Mutating an antibody Fv against an Amycolatopsis DUF1508 protein

The target, a DUF1508 domain-containing protein from Amycolatopsis, or possibly one domain of it: MARTPRFQLVDSANGTRWRLLGGNNLSLGGSAGTFRDATECAGAILRLRATVAGLTAEFSHTSGGSWRWLLYADAELVAVAGRGYGRKVEARQGLDRFRAAVPVAGLPGEERIADWRTKYRMDTRPGSR

The starting Fv: VH: EVQLVESGGGLVQPGGSLRLSCAASGFTISSVEMSWVRQAPGKGLEWVSVIRSDGRTNYADSVKGRFTISRHNSKNTLYLQMNSLRAEDTAVYYCARNRRGSLVWGQGTTVTVSS VL: DIVMTQSPSFLSASVGDRVTITCRASQGNSYNIAWYQQKPGKAPKLLIYALETLASGVPSRFSGSGSGTEFTLTISSLQPEDFATYYCQQLHPGSRITFGQGTKLEIK

Computed backbone of the complex, before any changes:
């Protein structure tokens, strides 16, 4: 039985980033940059959820000879494919899976909360003004 | 084909003013972010200013209050008004289109600030 | 702001050599990295954007990689036309841009 897609925070000395894992635990995609902390990163996930359908897609041929999808909010690169693909059509298919997973994916920490609560509560918005 | 052509550089005394122009073709300047980047003789690249597609601007600390970035959308032209010029402003000034977090550059125009 | 520290500042190499240029960022970045080539008297030319993506028309001997705070530009087999100065660039929030100080690559 395939697992539900989920977001995972990845902490390092350089900050926090997110990745989206598919049902088979392979990365569908991740954040293009890093965030100061987990709170800011979780806020970015929520904004991605609200906007993913409207982000502009680019398919780029990497310097290593593979294809990656890129997602932009205006000029800002927001998300990048979790891996390179051999062909452009495969990168497009990977993006379709990523976009489909974003609205239904578990938020960070939701899978650790007892099942009697069905809502993930994140009061961690980046400066919205 | 994207082209950026700068003009308006020249020799000016300290405390003087110049206005640089950058004529854009092959794209609409109001639809993307546009930047000015400069390079002093024998030195590296220094970002100067940006105007975003929504018209908001930002400046390097070294020029803030003295330089003003602007555009004329119907002429598809970017400007840099430079006031209170100093010797350290001597450089080649490049107009650049910022798309996908990276720059596509014009050929540059030279500004020399010298008494 | 994020400081980009580029090394080496100067590199002498022969045609056919493999060349690596490194940038270190003062704060982490994953994909908002670009690389430029500049020849004397010319404007910079985009080589690599989004960390590892080749710009249109750039030969496949150029590649970009990196993670965290360390990023590299590699030329797999140096050609005569590759002698130039190379700059890394990071895009910061607010559309602020910072550059490395440059690496001059010369023929041995």

Heavy- and light-chain residues carry the prefixes H: and L:, and unprefixed residues belong to the target. Numbering is sequential along each chain. All structures here are computed, and every binding outcome comes from a prediction about the interface, not a measurement.

The site spans several strands and their neighbouring loops. CDR-L1 lies against Ala32, Thr34 and Val80, while CDR-L2 meets Ser60, Thr62, Ser63 and Arg68. The heavy chain reaches Glu58 and Tyr72 through CDR-H3, and Ala75 through CDR-H1.

1. The first candidate is L:p.Leu91Tyr, in CDR-L3, where the leucine makes no lasting contact. In terms of predicted binding, the mutation makes the Fv superior to the starting design, and it is kept. The tyrosine packs on Ala75 and Glu76, while L:Asn32 now rests against Leu77 and hydrogen-bonds to its backbone. The longer, flat side chain probably bridges a gap that leucine leaves open.

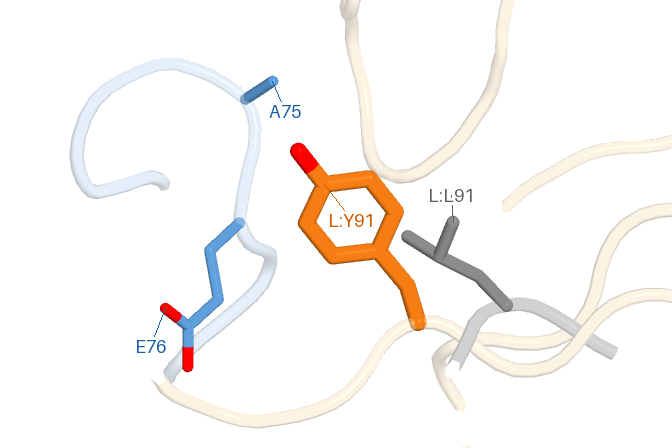
L:p.Leu91Tyr beside Ala75 and Glu76, with the old side chain gray, the new one orange and target residues blue. These views use one predicted model apiece and draw its polar contacts as dashes; the description keeps to bonds found in a majority of the models.

2. H:p.Arg100Met + L:p.Asn32Ile changes the CDR-H3 arginine that packs on Glu58 and Tyr72 and forms a salt bridge with Glu58, along with the CDR-L1 asparagine at Leu77. The computed outcome, relative to the best design so far, is a large loss. No reliable pose emerges. Neither hydrophobic side chain can reproduce its predecessor's polar interaction, a plausible cause, though their effects cannot be separated.

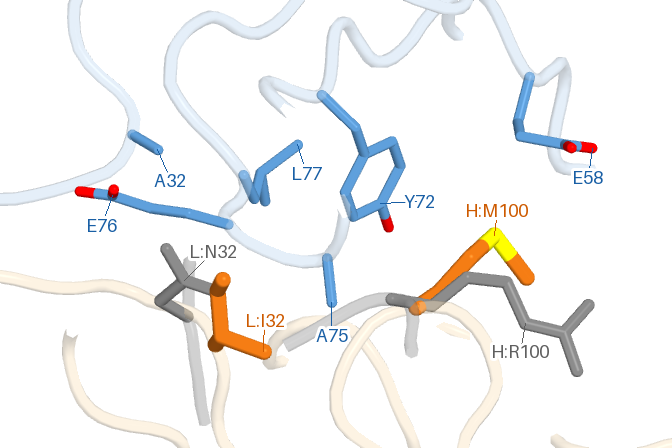
H:p.Arg100Met + L:p.Asn32Ile with Ala32, Glu58, Tyr72, Ala75, Glu76 and Leu77.

3. H:p.Gly101Trp replaces a CDR-H3 glycine whose backbone hydrogen-bonds to that of Ala75. This candidate is predicted to bind far more loosely than the best design so far. The tryptophan finds no stable partner, the backbone bond disappears, and L:Asn32 stops packing on Leu77. New contacts from L:Tyr49 to Glu58 and L:Ala50 to Leu70 do not compensate. The indole is probably too bulky for such a close approach.

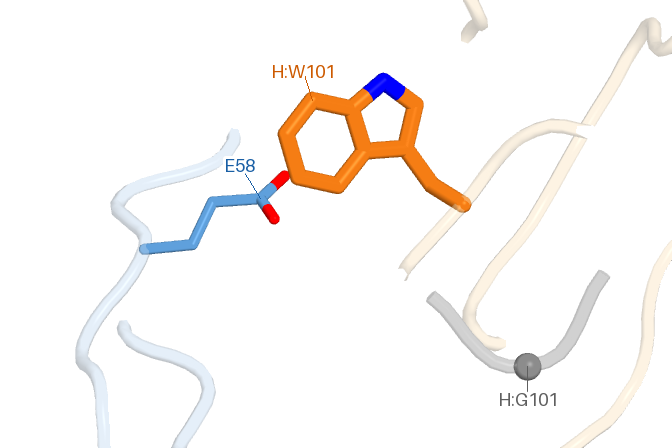
H:p.Gly101Trp near Glu58, with the old binder superposed on the new pose.

4. H:p.Arg52Val + L:p.Tyr91Asn alters a CDR-H2 arginine with no persistent contact and the tyrosine lying on Ala75 and Glu76. In modelled binding, the pair leaves the Fv far inferior to the best design so far. H:Val52 stays out of contact and L:Asn91 only grazes Ala75. The pose shifts: L:Asn32 trades Leu77 for Ala32, and CDR-H3 adds contacts with Tyr72 and Ala75. Losing the ring is a reasonable suspect, but the arginine may matter too.

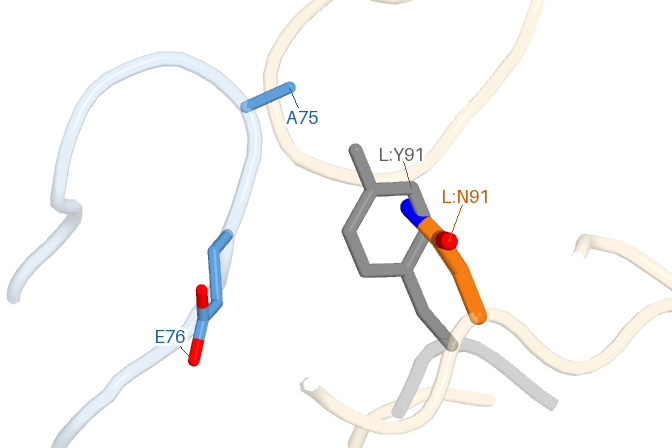
L:p.Tyr91Asn beside Ala75 and Glu76.

5. L:p.Glu52Asp shortens a CDR-L2 residue that packs on Thr62 but, at this stage, lacks its starting salt bridge to Arg68. Against the best design so far, the predicted result is a gain, and the mutation is carried forward. Aspartate keeps the packing and restores the salt bridge, perhaps because the shorter, less flexible side chain holds its carboxylate in place.

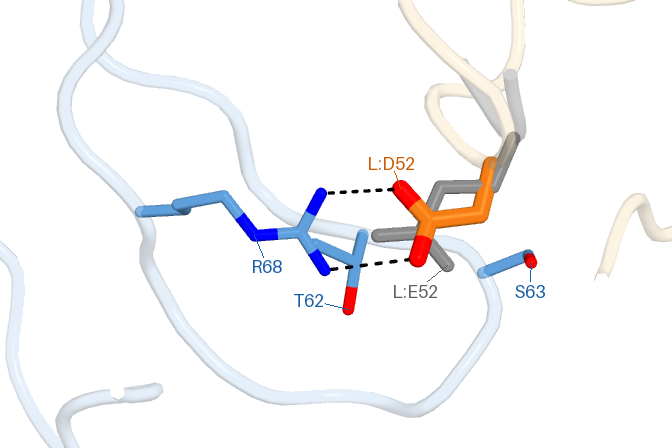
L:p.Glu52Asp with Thr62, Ser63 and Arg68.

6. L:p.Asp52Tyr revisits that position, now engaged with Thr62 and Arg68. Binding is expected to be looser than for the best design so far. Tyrosine still packs on Thr62 but offers Arg68 only a hydrogen bond. L:Thr53 also stops packing on Ser60, and H:Arg99 loses a salt bridge to Glu58. A compact acid appears to suit this spot better than a large neutral ring.

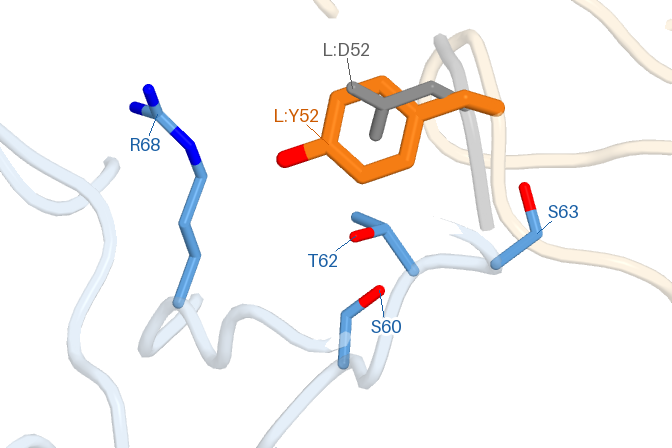
L:p.Asp52Tyr with Ser60, Thr62, Ser63 and Arg68.

7. H:p.Gly101Pro + L:p.Ala50Lys changes the glycine bonded to Ala75 and a CDR-L2 alanine resting on Leu70. For predicted binding, this makes the Fv much inferior to the best design so far. The complex cannot be modelled with confidence. Proline restricts the backbone and lacks an amide hydrogen, while lysine brings bulk and charge to a hydrophobic contact, so either could be responsible.

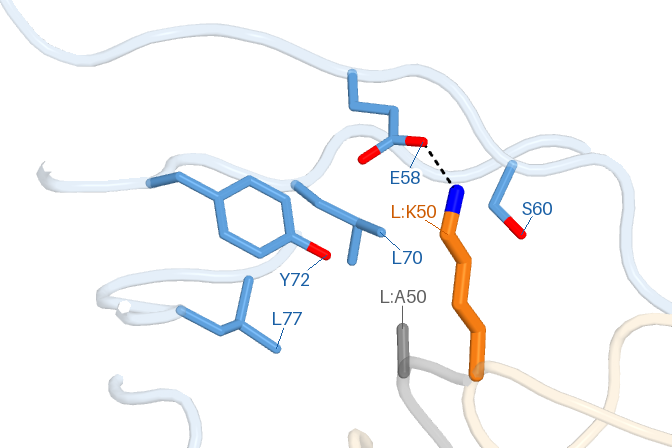
L:p.Ala50Lys with Glu58, Ser60, Leu70, Tyr72 and Leu77.

8. L:p.Tyr91Met exchanges the ring on Ala75 and Glu76 for a flexible chain. The computed outcome is a loss compared with the best design so far. Methionine touches the same residues, so the contacts alone do not explain it. Since leucine also fares worse, a rigid aromatic face may be what counts.

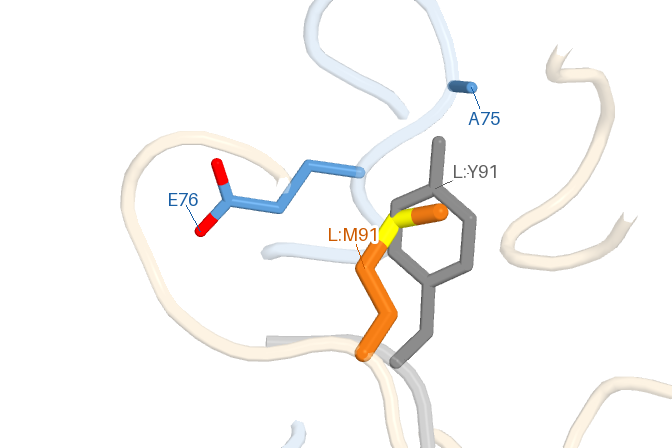
L:p.Tyr91Met beside Ala75 and Glu76.

9. L:p.Asn29Ser + L:p.Asn32Tyr changes CDR-L1 where L:Asn29 brushes Arg17 and the Ala32–Thr34 loop, and L:Asn32 holds Leu77. The prediction is looser binding than the best design so far. The serine falls out of contact, while the tyrosine retains the Leu77 interactions and adds Ala32 and Gly33. L:Tyr49 picks up Glu58 and L:Pro93 picks up Glu76, but H:Glu33 and H:Ser53 lose touch with Asp74. The light chain's gains may come at the heavy chain's expense.

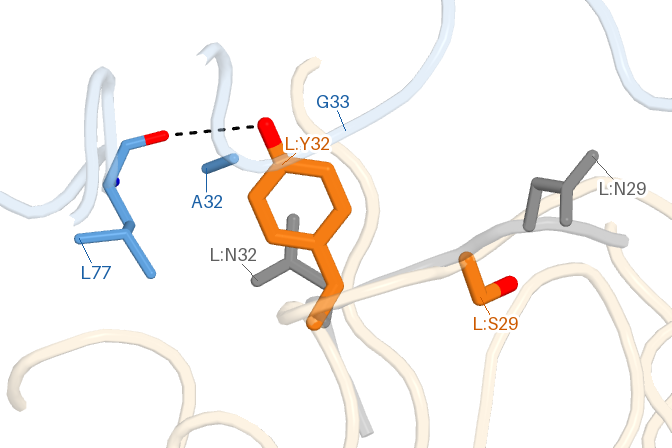
L:p.Asn29Ser + L:p.Asn32Tyr with Ala32, Gly33 and Leu77, the old binder superposed on the new pose.

10. L:p.Gly28Ser adds a side chain to a CDR-L1 residue whose backbone hydrogen-bonds to Thr34. Modelled binding comes out inferior to that of the best design so far. Serine keeps the bond and packs on Asn14, yet H:Glu33 no longer packs on Asp74 and the H:Arg99 bridge to Glu58 is lost. A small change in how the Fv sits could account for these distant effects.

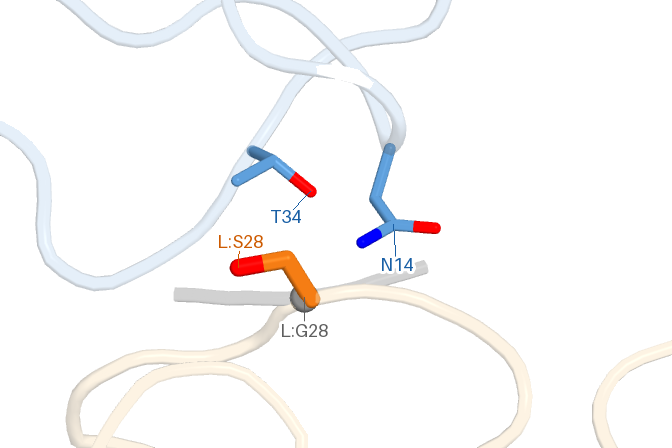
L:p.Gly28Ser with Asn14 and Thr34.

11. H:p.Asn98Asp puts a charge on a CDR-H3 residue that only skims Ala75. With the best design so far as the reference, the expected outcome is a loss. Aspartate makes the same marginal contact, H:Glu33 shifts its packing from Asp74 to Ala75, and L:Tyr49 hydrogen-bonds to Glu58. Extra negative charge may be unwelcome near a loop carrying Asp74 and Glu76.

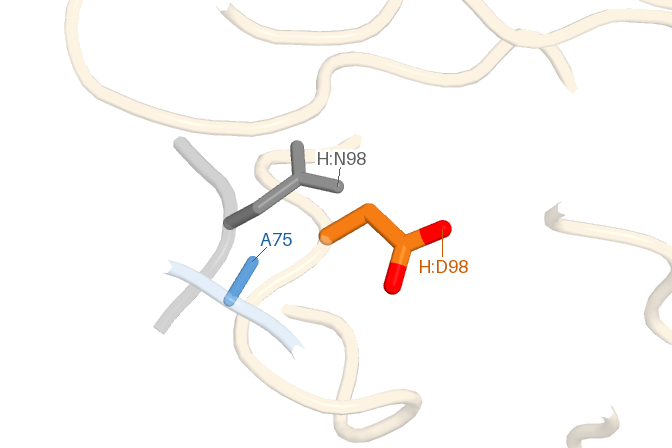
H:p.Asn98Asp beside Ala75.

12. H:p.Glu33Asp + H:p.Gly101Ala alters a CDR-H1 glutamate pressed against the like-charged Asp74, and the glycine bonded to Ala75. The pair is predicted to bind more tightly than the best design so far, and both mutations are kept. H:Asp33 remains near Asp74 without packing on it, and H:Ala101 preserves the backbone bond. L:Tyr49 packs on and hydrogen-bonds to Glu58, and the L:Gly94 backbone bonds to Glu76, although L:Asn32 releases Leu77 and H:Arg99 releases Glu58. The shorter acid may ease repulsion and alanine may steady the loop, but neither is tested alone.

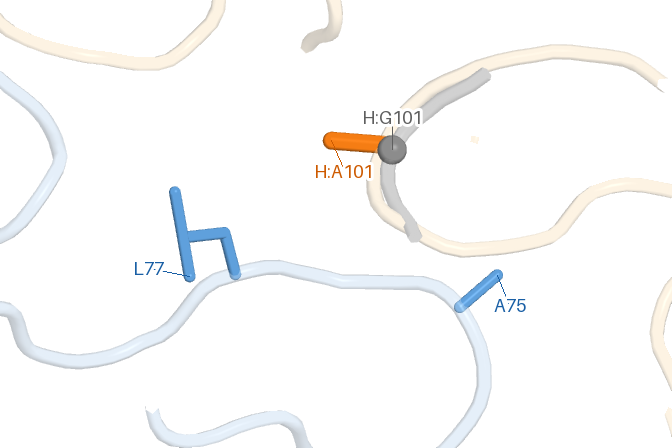
H:p.Gly101Ala with Ala75 and Leu77.

13. H:p.Arg100Lys swaps the basic residue lying on Glu58 and Tyr72. In computed binding, the candidate is on par with the best design so far, which stays unchanged. Lysine reproduces the packing and the Glu58 salt bridge, suggesting that a long, positive side chain is sufficient.

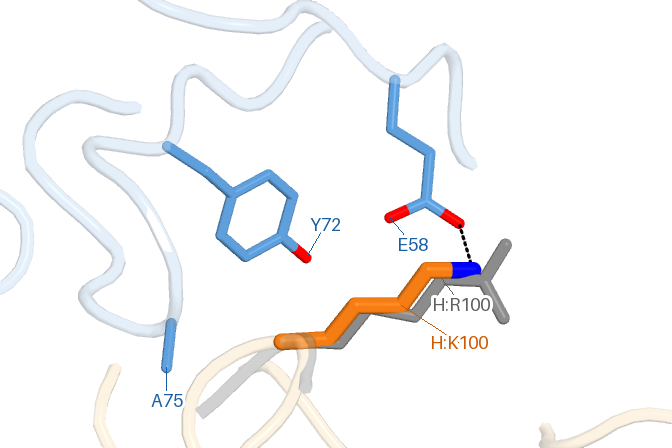
H:p.Arg100Lys with Glu58, Tyr72 and Ala75.

14. L:p.Ser30Arg lengthens a CDR-L1 residue in glancing contact with Arg17, Ala32 and Thr34. Set against the best design so far, the predicted outcome is a wash, and the mutation is not kept. Arginine packs on Arg17, Gly33 and Thr34 and hydrogen-bonds to the Ser31 backbone. These gains are probably offset by repulsion from Arg17, and by L:Tyr49 leaving Glu58 and L:Asp52 losing its bond to the Ser63 backbone.

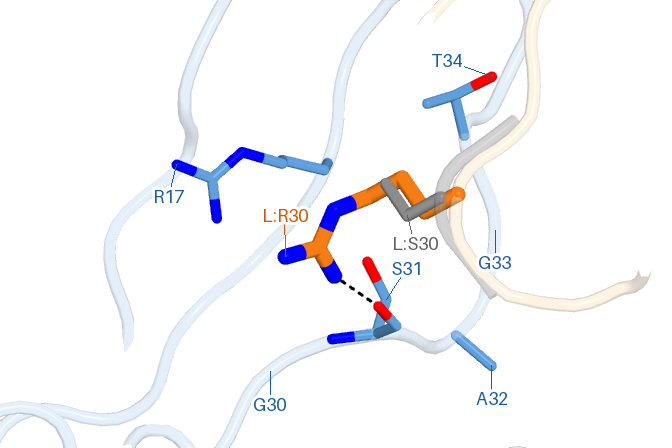
L:p.Ser30Arg with the target's Arg17, Gly30, Ser31, Ala32, Gly33 and Thr34.

15. H:p.Asn98Ser + L:p.Leu51Thr changes the asparagine skimming Ala75 and a CDR-L2 leucine with no lasting contact. Binding is expected to be far looser than for the best design so far. Neither position changes its contacts, and L:Asn32 regains its bond to Leu77, but H:Asp33 and H:Ser53 part from Asp74 and L:Gly94 from Glu76. The original residues may support loop shape, though the contacts do not show which mutation does the harm.

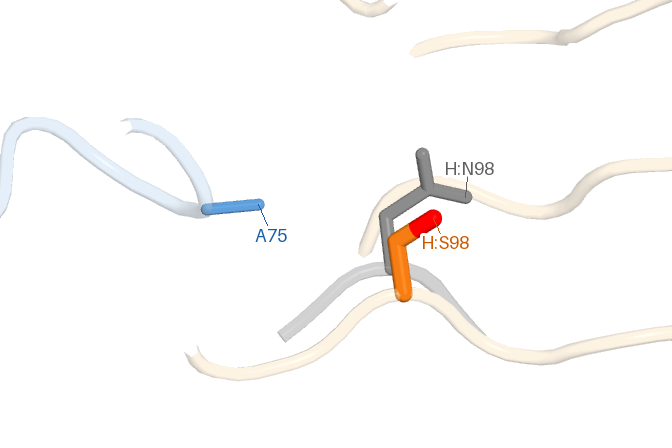
H:p.Asn98Ser beside Ala75.

The best design overall is candidate 12, which carries H:p.Glu33Asp + H:p.Gly101Ala + L:p.Glu52Asp + L:p.Leu91Tyr. Its modelled interface is confident, and it is predicted to bind far better than the starting Fv.

Its sequence: VH: EVQLVESGGGLVQPGGSLRLSCAASGFTISSVDMSWVRQAPGKGLEWVSVIRSDGRTNYADSVKGRFTISRHNSKNTLYLQMNSLRAEDTAVYYCARNRRASLVWGQGTTVTVSS VL: DIVMTQSPSFLSASVGDRVTITCRASQGNSYNIAWYQQKPGKAPKLLIYALDTLASGVPSRFSGSGSGTEFTLTISSLQPEDFATYYCQQYHPGSRITFGQGTKLEIK

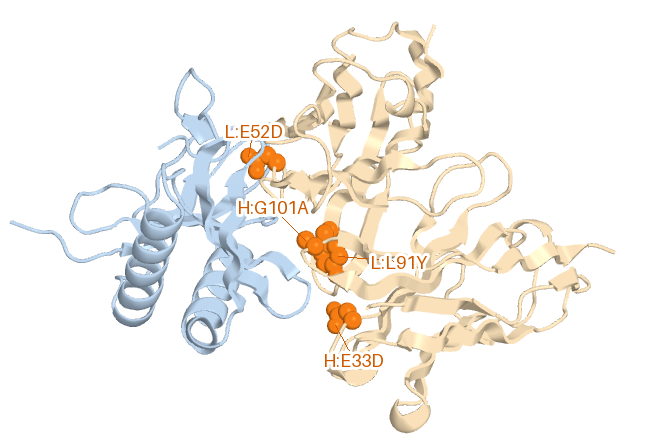
The whole final complex, with the target pale blue, the binder pale orange and side chains that differ from the start as orange spheres.

For this target, the predictions favor close engagement of the Asp74–Glu76 stretch: an aromatic ring at L:91 and a small residue at H:101 that preserves the backbone bond to Ala75. In the final model, H:Ser53 bonds to Asp74, while H:Arg52 and the backbone of L:Gly94 and L:Ser95 hold Glu76. On the strands, they favor complementary charges, with arginine or lysine at H:100 for Glu58 and aspartate at L:52 for Arg68. L:Ala50 on Leu70, L:Thr53 on Ser60 and L:Tyr31 on Ala32 and Val80 round out the core.

The predictions disfavor bulk at H:101, a neutral ring at L:52, an acid at H:98 and serine in place of L:Gly28. Residues with little direct contact are not necessarily free to change, and added local contacts may bring no benefit when others are lost across the interface.